Client: This site on dUTP diphosphatase mixes acidic side chains with valine, leucine and proline, much of it in loops. How does a nanobody cover the greasy parts while satisfying the charges beside them?

The target is MKKIDYTLLDGQTYQLEFKGGYGHSVGIDVALAEDVELHYGEFKICSLGFTMKVPDGYKADLRPRSSTFKTWGVIQANHLGLFEPSYSSTQDCWAIPLFRPLDYIALQQLAVGDKSILDDVLVIPKGTRIGQIEIFKAQDEIELNCMSNEEYQKKYPNVRGGFGSTGTK

The starting nanobody is DVQLVESGGGVVQPGGSLRLSCVASGYTDNIRVVGWYRQAPGKEREKVAHIIISGKARYADSAKGRFTISRDESKNTVYLQMNSLRPEDTAAYYCRANEQPRRKSYWGQGTLVTVSS

Folding the sequences together gives this model.
Amino acid sequence: MKKIDYTLLDGQTYQLEFKGGYGHSVGIDVALAEDVELHYGEFKICSLGFTMKVPDGYKADLRPRSSTFKTWGVIQANHLGLFEPSYSSTQDCWAIPLFRPLDYIALQQLAVGDKSILDDVLVIPKGTRIGQIEIFKAQDEIELNCMSNEEYQKKYPNVRGGFGSTGTK
Amino acid sequence: DVQLVESGGGVVQPGGSLRLSCVASGYTDNIRVVGWYRQAPGKEREKVAHIIISGKARYADSAKGRFTISRDESKNTVYLQMNSLRPEDTAAYYCRANEQPRRKSYWGQGTLVTVSS
Repeated sequence: MKKIDYTLLDGQTYQLEFKGGYGHSVGIDVALAEDVELHYGEFKICSLGFTMKVPDGYKADLRPRSSTFKTWGVIQANHLGLFEPSYSSTQDCWAIPLFRPLDYIALQQLAVGDKSILDDVLVIPKGTRIGQIEIFKAQDEIELNCMSNEEYQKKYPNVRGGFGSTGTK
Repeated sequence: DVQLVESGGGVVQPGGSLRLSCVASGYTDNIRVVGWYRQAPGKEREKVAHIIISGKARYADSAKGRFTISRDESKNTVYLQMNSLRPEDTAAYYCRANEQPRRKSYWGQGTLVTVSS
């Protein structure tokens, strides 16, 4: 198993934990380094309070937990964060971009005429496990070769189909 | 669930002061934000101030420098100290508590503030 070095920033005390093994999570939970306040429609890049040296030849993906939207009504704005080995100094604090969209609760209140719901503030406390990271081996070095459409079709003529396609040969 | 009772409203002369209280009872464990809102006759309800569980407060521009929101956790009470009151501060004042993450809000019945000479 690879040893991966990380450090906590700005006086943070929480520890990253990977339990591993059968029946445990495959990701490493990460937590907010400070309280996060979000109004509807607001976006913030929120500190996770650490930096990590992802090994050369590897990458890390940061994604929300499965319950993040159901619990907090926020989404990770960039869908998935990609962290490479070079983003590892004590000035390279890992962060998660959070966005608070209008949700069903807000729309119900607007529908009954309560416009003051738009002034609502969501507070996600420091220490909330808001996302998780996974460490992967990076792709091999590749060279991209752009062909003309005509030459590509000659070389790769077979049609697979997509989007639930079932009808063509 | 959570019940909120406001008090402290009344009639006061311009330049006067009032202190509003909002007492919370019931299952308050997940109340993360408490705010004061007001609604003047013929106007939409607007936020005046809020305080979050850490003690941090935010104010509407109309309230900055004149109003102070504070919390006494031991009494489950949030206060709005209103100083230098003006006739345009005349409104019904409502306390709102936000339960998070469950994302429910609770409102009090309101307390009337009248600023008149």

Consultant: We can compare each mutant with the template, meaning the best design so far. All structures and binding outcomes here are computed, and none has been measured. Numbering is sequential along each chain, rather than by an antibody scheme.

Client: Tell me whether arginine 32 to histidine with arginine 103 to tyrosine binds better or worse. Binder Arg32, in CDR1, rests on target Pro125. Binder Arg103, in CDR3, forms a salt bridge with target Asp103 and lies against Ile105.

Consultant: Far worse, by prediction, with no reliable placement on the target. Losing the salt bridge may matter, but the two substitutions cannot be separated.

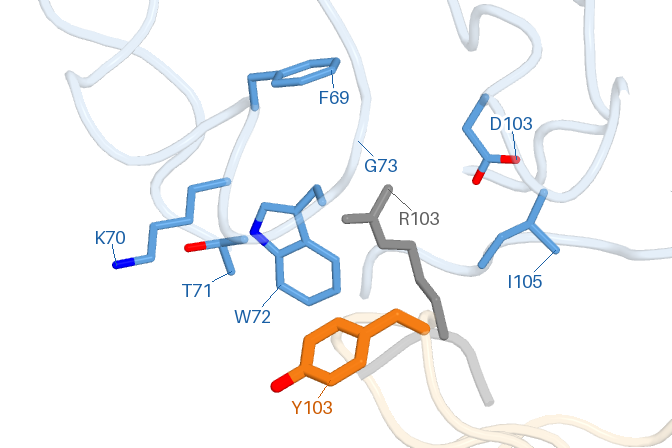
Arginine 103 to tyrosine near target Asp103 and Ile105, with the old side chain gray, the new one orange and target residues blue. The close-ups each come from a single predicted structure, whose polar contacts are dashed; the text follows the consensus of the predictions, so the two can differ.

Client: Would arginine 103 to histidine alone disrupt binding, given those same contacts?

Consultant: Yes, predicted binding is severely disrupted, and no convincing complex forms. Histidine is shorter and mostly neutral, so it may not reach polar partners as arginine does.

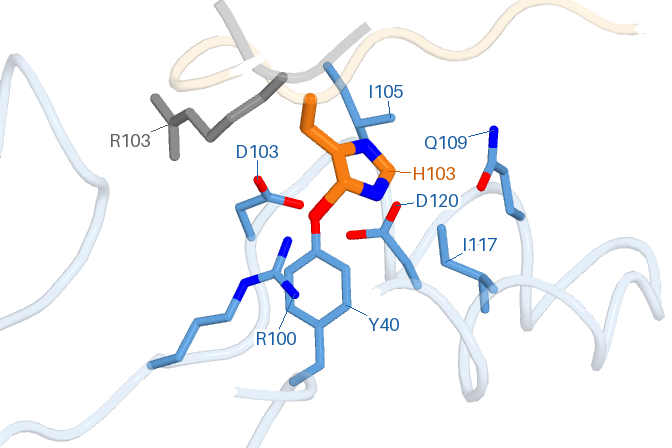
Arginine 103 to histidine near target Tyr40, Asp103 and Ile105.

Client: Should I prioritize glutamine 100 to tryptophan? This CDR3 glutamine hydrogen-bonds to the backbone of target Val121 and Val123 and touches Leu122.

Consultant: No, predicted binding falls steeply, and the pose becomes uncertain. Glutamine's amide can both donate and accept hydrogen bonds, a pairing that a bulky indole cannot reproduce.

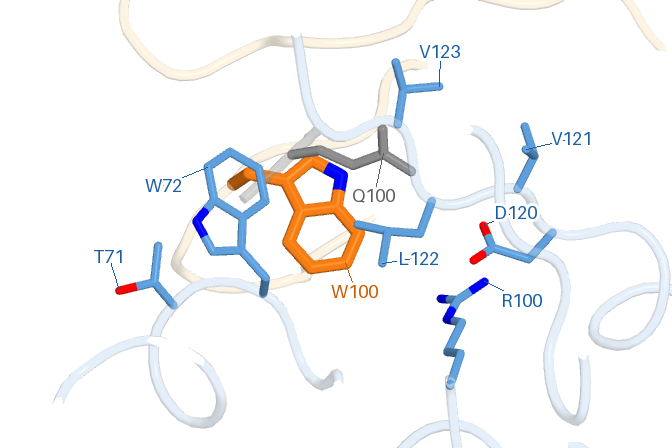
Glutamine 100 to tryptophan beside target Val121, Leu122 and Val123.

Client: Does histidine 50 to methionine with glutamine 100 to isoleucine make a weaker binder? His50, in CDR2, sits against target Val121, beside the backbone that Gln100 holds.

Consultant: Yes, much weaker in the model, with no dependable pose. Isoleucine has no side-chain hydrogen bonds to offer, though methionine may share the blame.

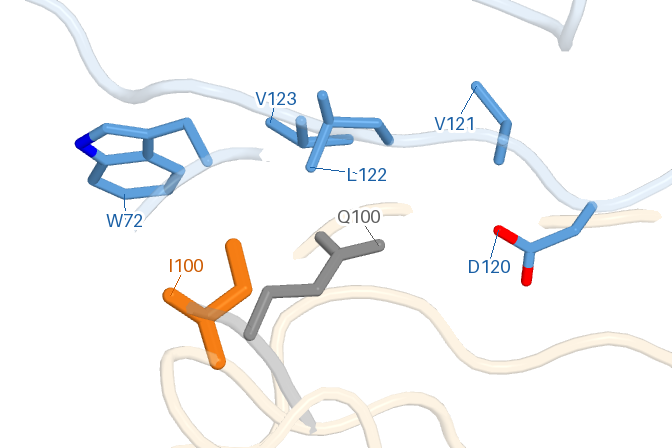
Glutamine 100 to isoleucine, overlaid on the template's pose, near target Val121 and Val123.

Client: Give me a verdict on isoleucine 52 to arginine with glutamine 100 to tyrosine. Both original residues contact target Val123, Ile52 from CDR2.

Consultant: Decline. The predicted loss is large, and the nanobody finds no settled position. A charge replaces a hydrophobic contact and a ring replaces the amide, so either could be responsible.

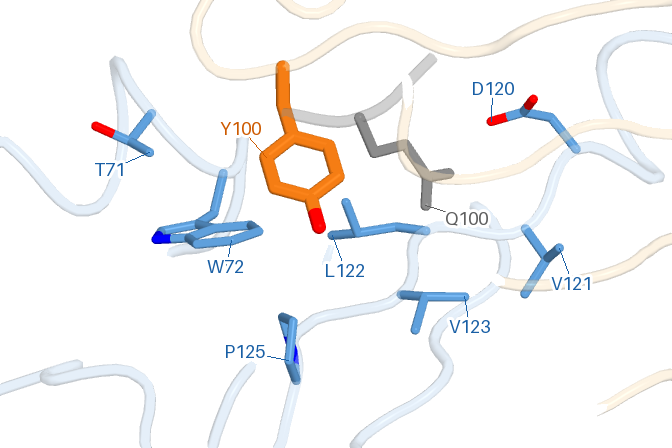
Glutamine 100 to tyrosine near target Val121, Leu122 and Val123.

Client: Is proline 101 to aspartate with arginine 103 to glutamate better or worse? Pro101, in CDR3, nestles against target Thr71 and Trp72, while Arg103 pairs with target Asp103.

Consultant: Predicted binding is far worse, without a credible complex. Two new carboxylates approaching an acidic surface plausibly bring repulsion.

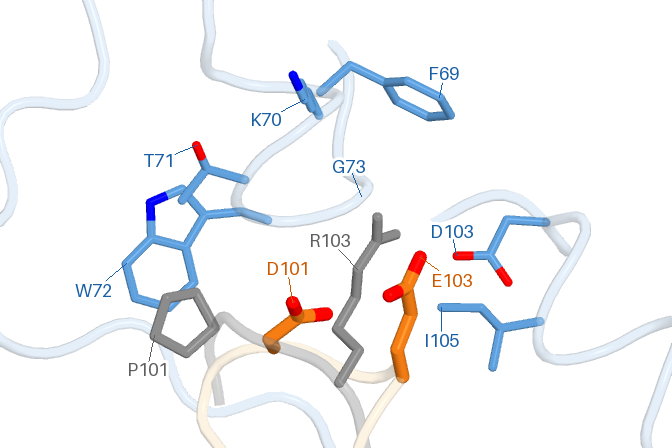
Proline 101 to aspartate and arginine 103 to glutamate, overlaid on the template's pose, near target Trp72 and Asp103.

Client: Would valine 33 to isoleucine disrupt binding? This CDR1 valine meets target Val121 and Val123.

Consultant: Yes, badly, according to the prediction, and no trustworthy pose remains. With only one carbon added, this suggests a tight fit against the two valines.

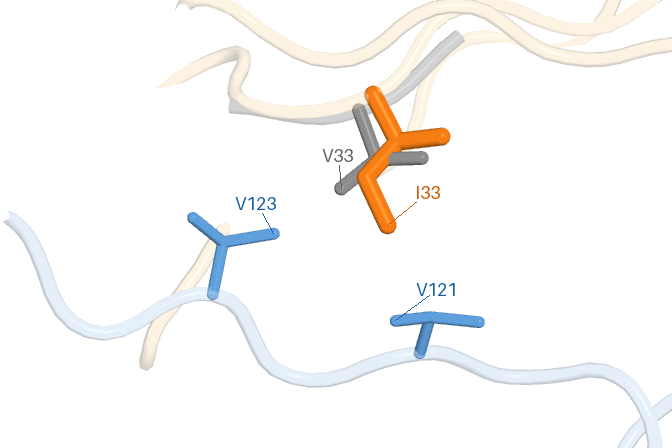
Valine 33 to isoleucine against target Val121 and Val123.

Client: Should I prioritize proline 101 to aspartate by itself, at that contact with target Thr71 and Trp72?

Consultant: No, expected binding drops sharply, again without a defined placement. Proline probably supplies both a nonpolar face for the tryptophan and stiffness for the loop, and aspartate offers neither.

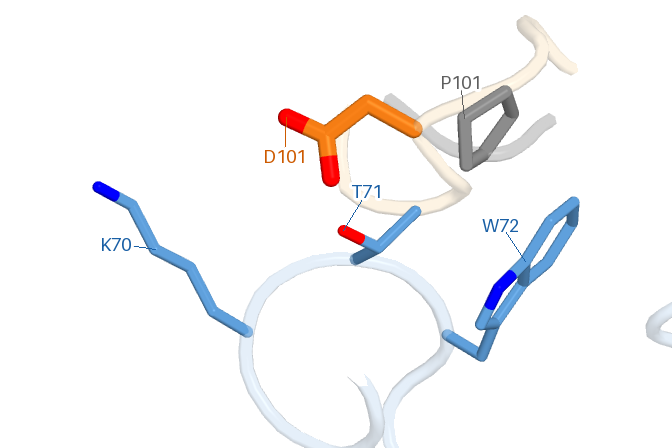
Proline 101 to aspartate near target Thr71 and Trp72.

Client: Does isoleucine 53 to tyrosine weaken binding? Ile53, in CDR2, has no consistent contact with the target.

Consultant: No, it is predicted to strengthen it. Tyr53 lies against target Asp35, Val123 and Pro125 and hydrogen-bonds to Asp35. A ring tipped with a hydroxyl seems well suited to a greasy patch with an acidic edge. This mutant becomes the template.

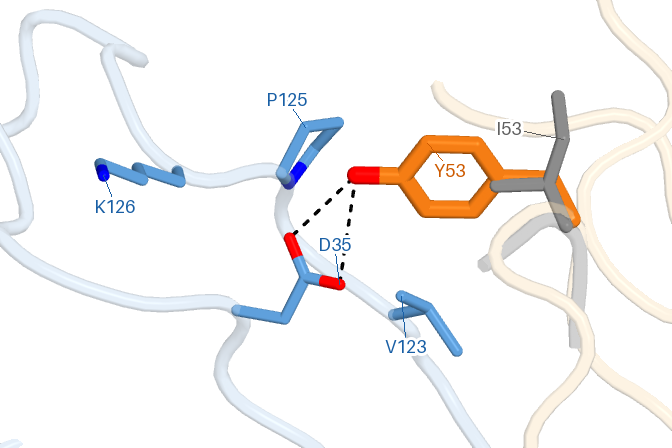
Isoleucine 53 to tyrosine among target Asp35, Val123 and Pro125.

Client: A verdict on arginine 58 to methionine with arginine 103 to threonine? Arg58, in CDR2, pairs with target Glu37. Arg103 still pairs with target Asp103 and now touches Gly73.

Consultant: Decline, as modelled. Met58 makes no lasting contact, and Thr103 only grazes target Ile105. Binder Arg96 and Trp107 gain contacts with target Ser116, but these apparently cannot offset two lost salt bridges.

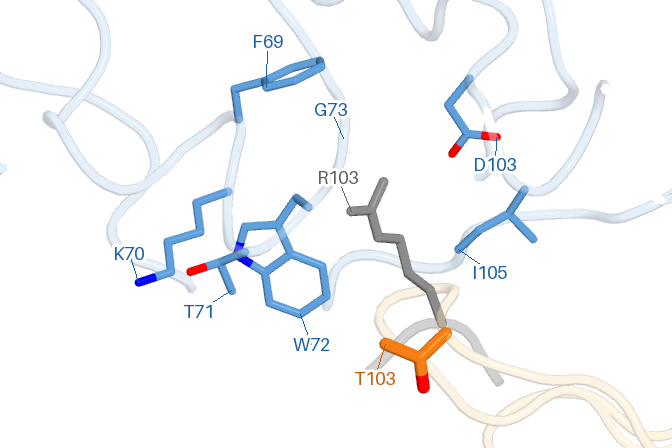
Arginine 103 to threonine near target Gly73, Asp103 and Ile105.

Client: Is tyrosine 53 to phenylalanine with arginine 58 to leucine better or worse? The originals bond to target Asp35 and Glu37, respectively.

Consultant: Worse, in the prediction. Phe53 keeps target Val123 and Pro125 but loses Asp35, while Leu58 lets go of Glu37. Both acids lose a partner, and I cannot say which loss costs more.

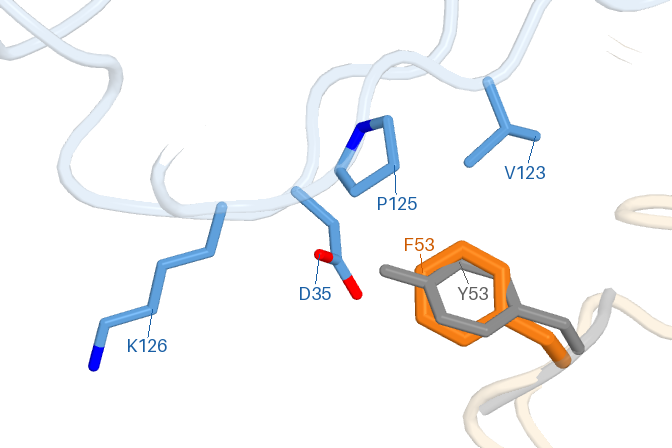
Tyrosine 53 to phenylalanine near target Asp35, Val123 and Pro125.

Client: Would arginine 103 to glutamine disrupt binding, at the contact with target Gly73 and Asp103?

Consultant: No, predicted binding looks about the same. Gln103 hydrogen-bonds to target Tyr40 and Arg100 instead, while binder Arg96 and Asn98 each lose a contact with target Asp120. The salt bridge at 103 thus seems replaceable if a long polar side chain finds other partners. The template keeps arginine.

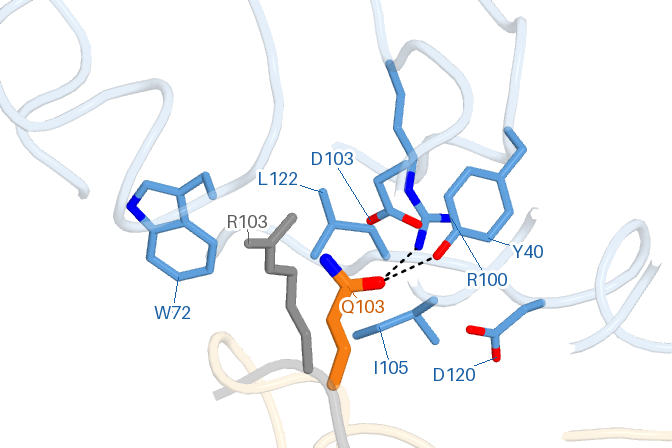
Arginine 103 to glutamine near target Tyr40, Arg100 and Asp103.

Client: Should I prioritize arginine 96 to tyrosine with glutamine 100 to leucine? Arg96, in CDR3, contacts target Asp120 through packing and a salt bridge, and Gln100 holds the neighboring backbone.

Consultant: No, computed binding falls a long way, leaving no believable pose. Two polar anchors on the same target loop go at once, which is the likely cause.

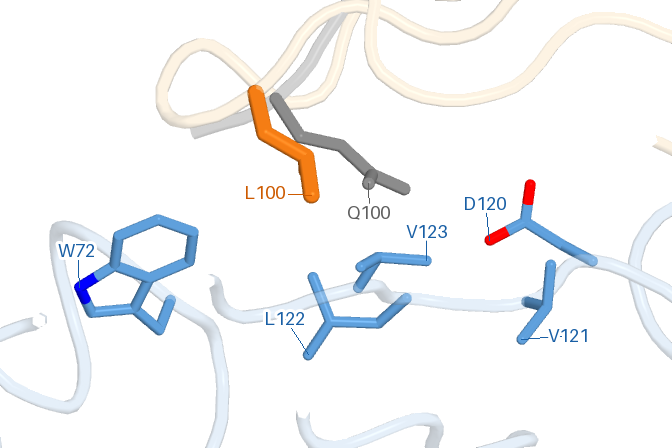
Glutamine 100 to leucine, overlaid on the template's pose, near target Asp120, Val121 and Val123.

Client: Does arginine 96 to lysine with asparagine 98 to aspartate make a weaker binder? Both CDR3 residues engage target Asp120, Asn98 through a hydrogen bond.

Consultant: No, a stronger one by prediction, and it becomes the template. Lys96 keeps the salt bridge, but Asp98 puts a negative charge close to Asp120, which should be unfavorable. The contacts do not explain the gain.

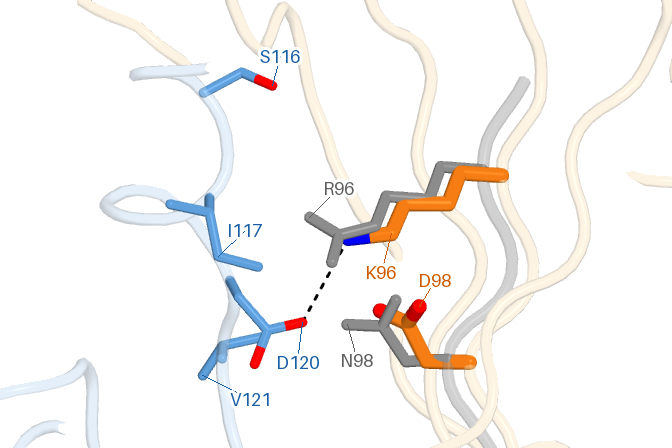
Arginine 96 to lysine and asparagine 98 to aspartate near target Asp120.

Client: A verdict on lysine 56 to threonine with arginine 102 to glutamate? Lys56, in CDR2, forms a salt bridge with target Glu37, whereas Arg102, in CDR3, has no regular partner on the target.

Consultant: Improvement, as predicted, so both are carried forward. Thr56 just brushes Glu37, and Glu102 stays free of the target. However, binder His50 gains a hydrogen bond to Glu37, and Ile52 now meets Asp35 and Glu37. CDR2 may settle closer, though neither substitution alone can be credited.

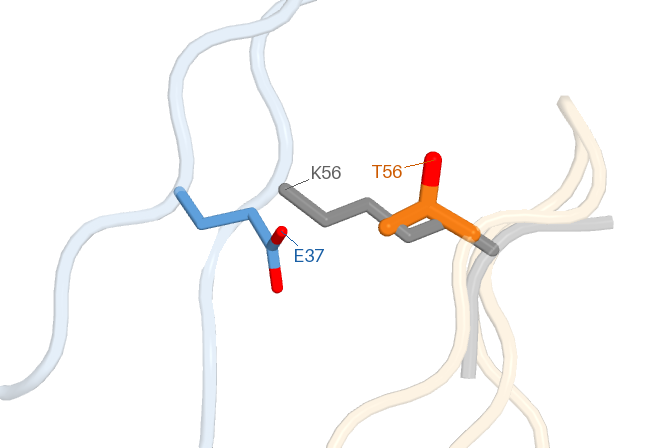
Lysine 56 to threonine beside target Glu37.

Client: Is isoleucine 52 to phenylalanine better or worse, with Ile52 lying against target Asp35, Glu37 and Val123?

Consultant: Far worse in the model, with no secure placement. The ring is probably too large for that space.

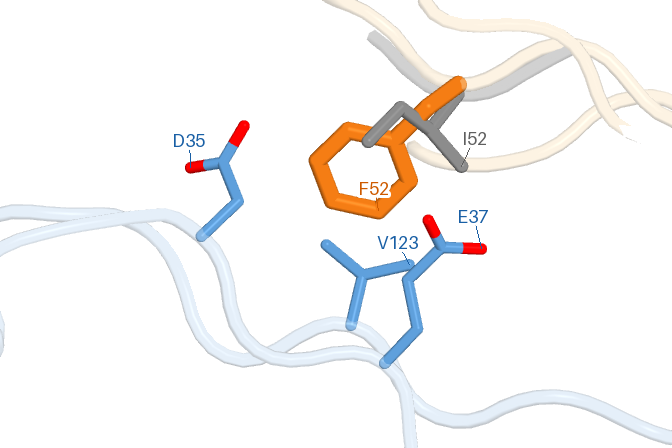
Isoleucine 52 to phenylalanine, overlaid on the template's pose, near target Asp35, Glu37 and Val123.

Client: Which design comes out best overall?

Consultant: The one carrying Tyr53, Thr56, Lys96, Asp98 and Glu102. It is predicted to bind far better than the start, although its modelled interface is only moderately certain.

Its sequence is DVQLVESGGGVVQPGGSLRLSCVASGYTDNIRVVGWYRQAPGKEREKVAHIIYSGTARYADSAKGRFTISRDESKNTVYLQMNSLRPEDTAAYYCKADEQPERKSYWGQGTLVTVSS

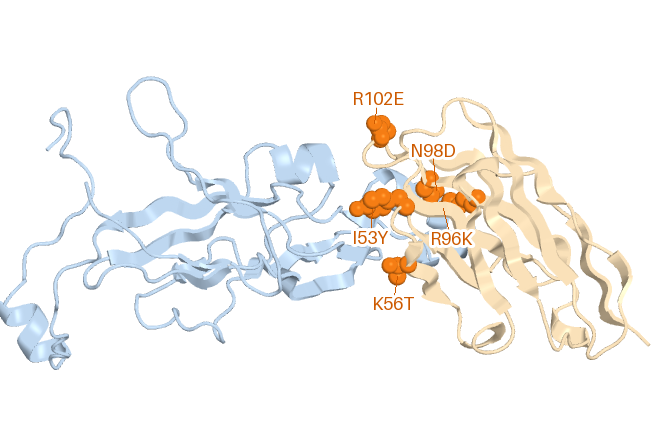
The final complex, with the target pale blue, the binder pale orange and side chains that differ from the start as orange spheres.

Client: So what does this target want from a binder?

Consultant: The predictions favor compact nonpolar side chains at the center: binder Val33 and Ile52 against target Val123, and Pro101 against Trp72. They also favor Gln100 on the backbone of target Val121 and Val123, since every mutant replacing it fares far worse.

Around that center, they favor Tyr53 spanning target Asp35 and Pro125, Arg58 and His50 on Glu37, and a positive residue at 96 facing Asp120. Binder position 103 suits a long polar side chain, arginine or glutamine. Framework residues Tyr37, Arg45 and Lys47 also contact the target, but are untested.

Avoid extra bulk at 33 or 52, aromatic or aliphatic replacements at 100, aspartate at 101 and histidine at 103. Be wary of stripping polar partners from the target's acids, although the mutant lacking Lys56 suggests that a salt bridge can go when other partners remain.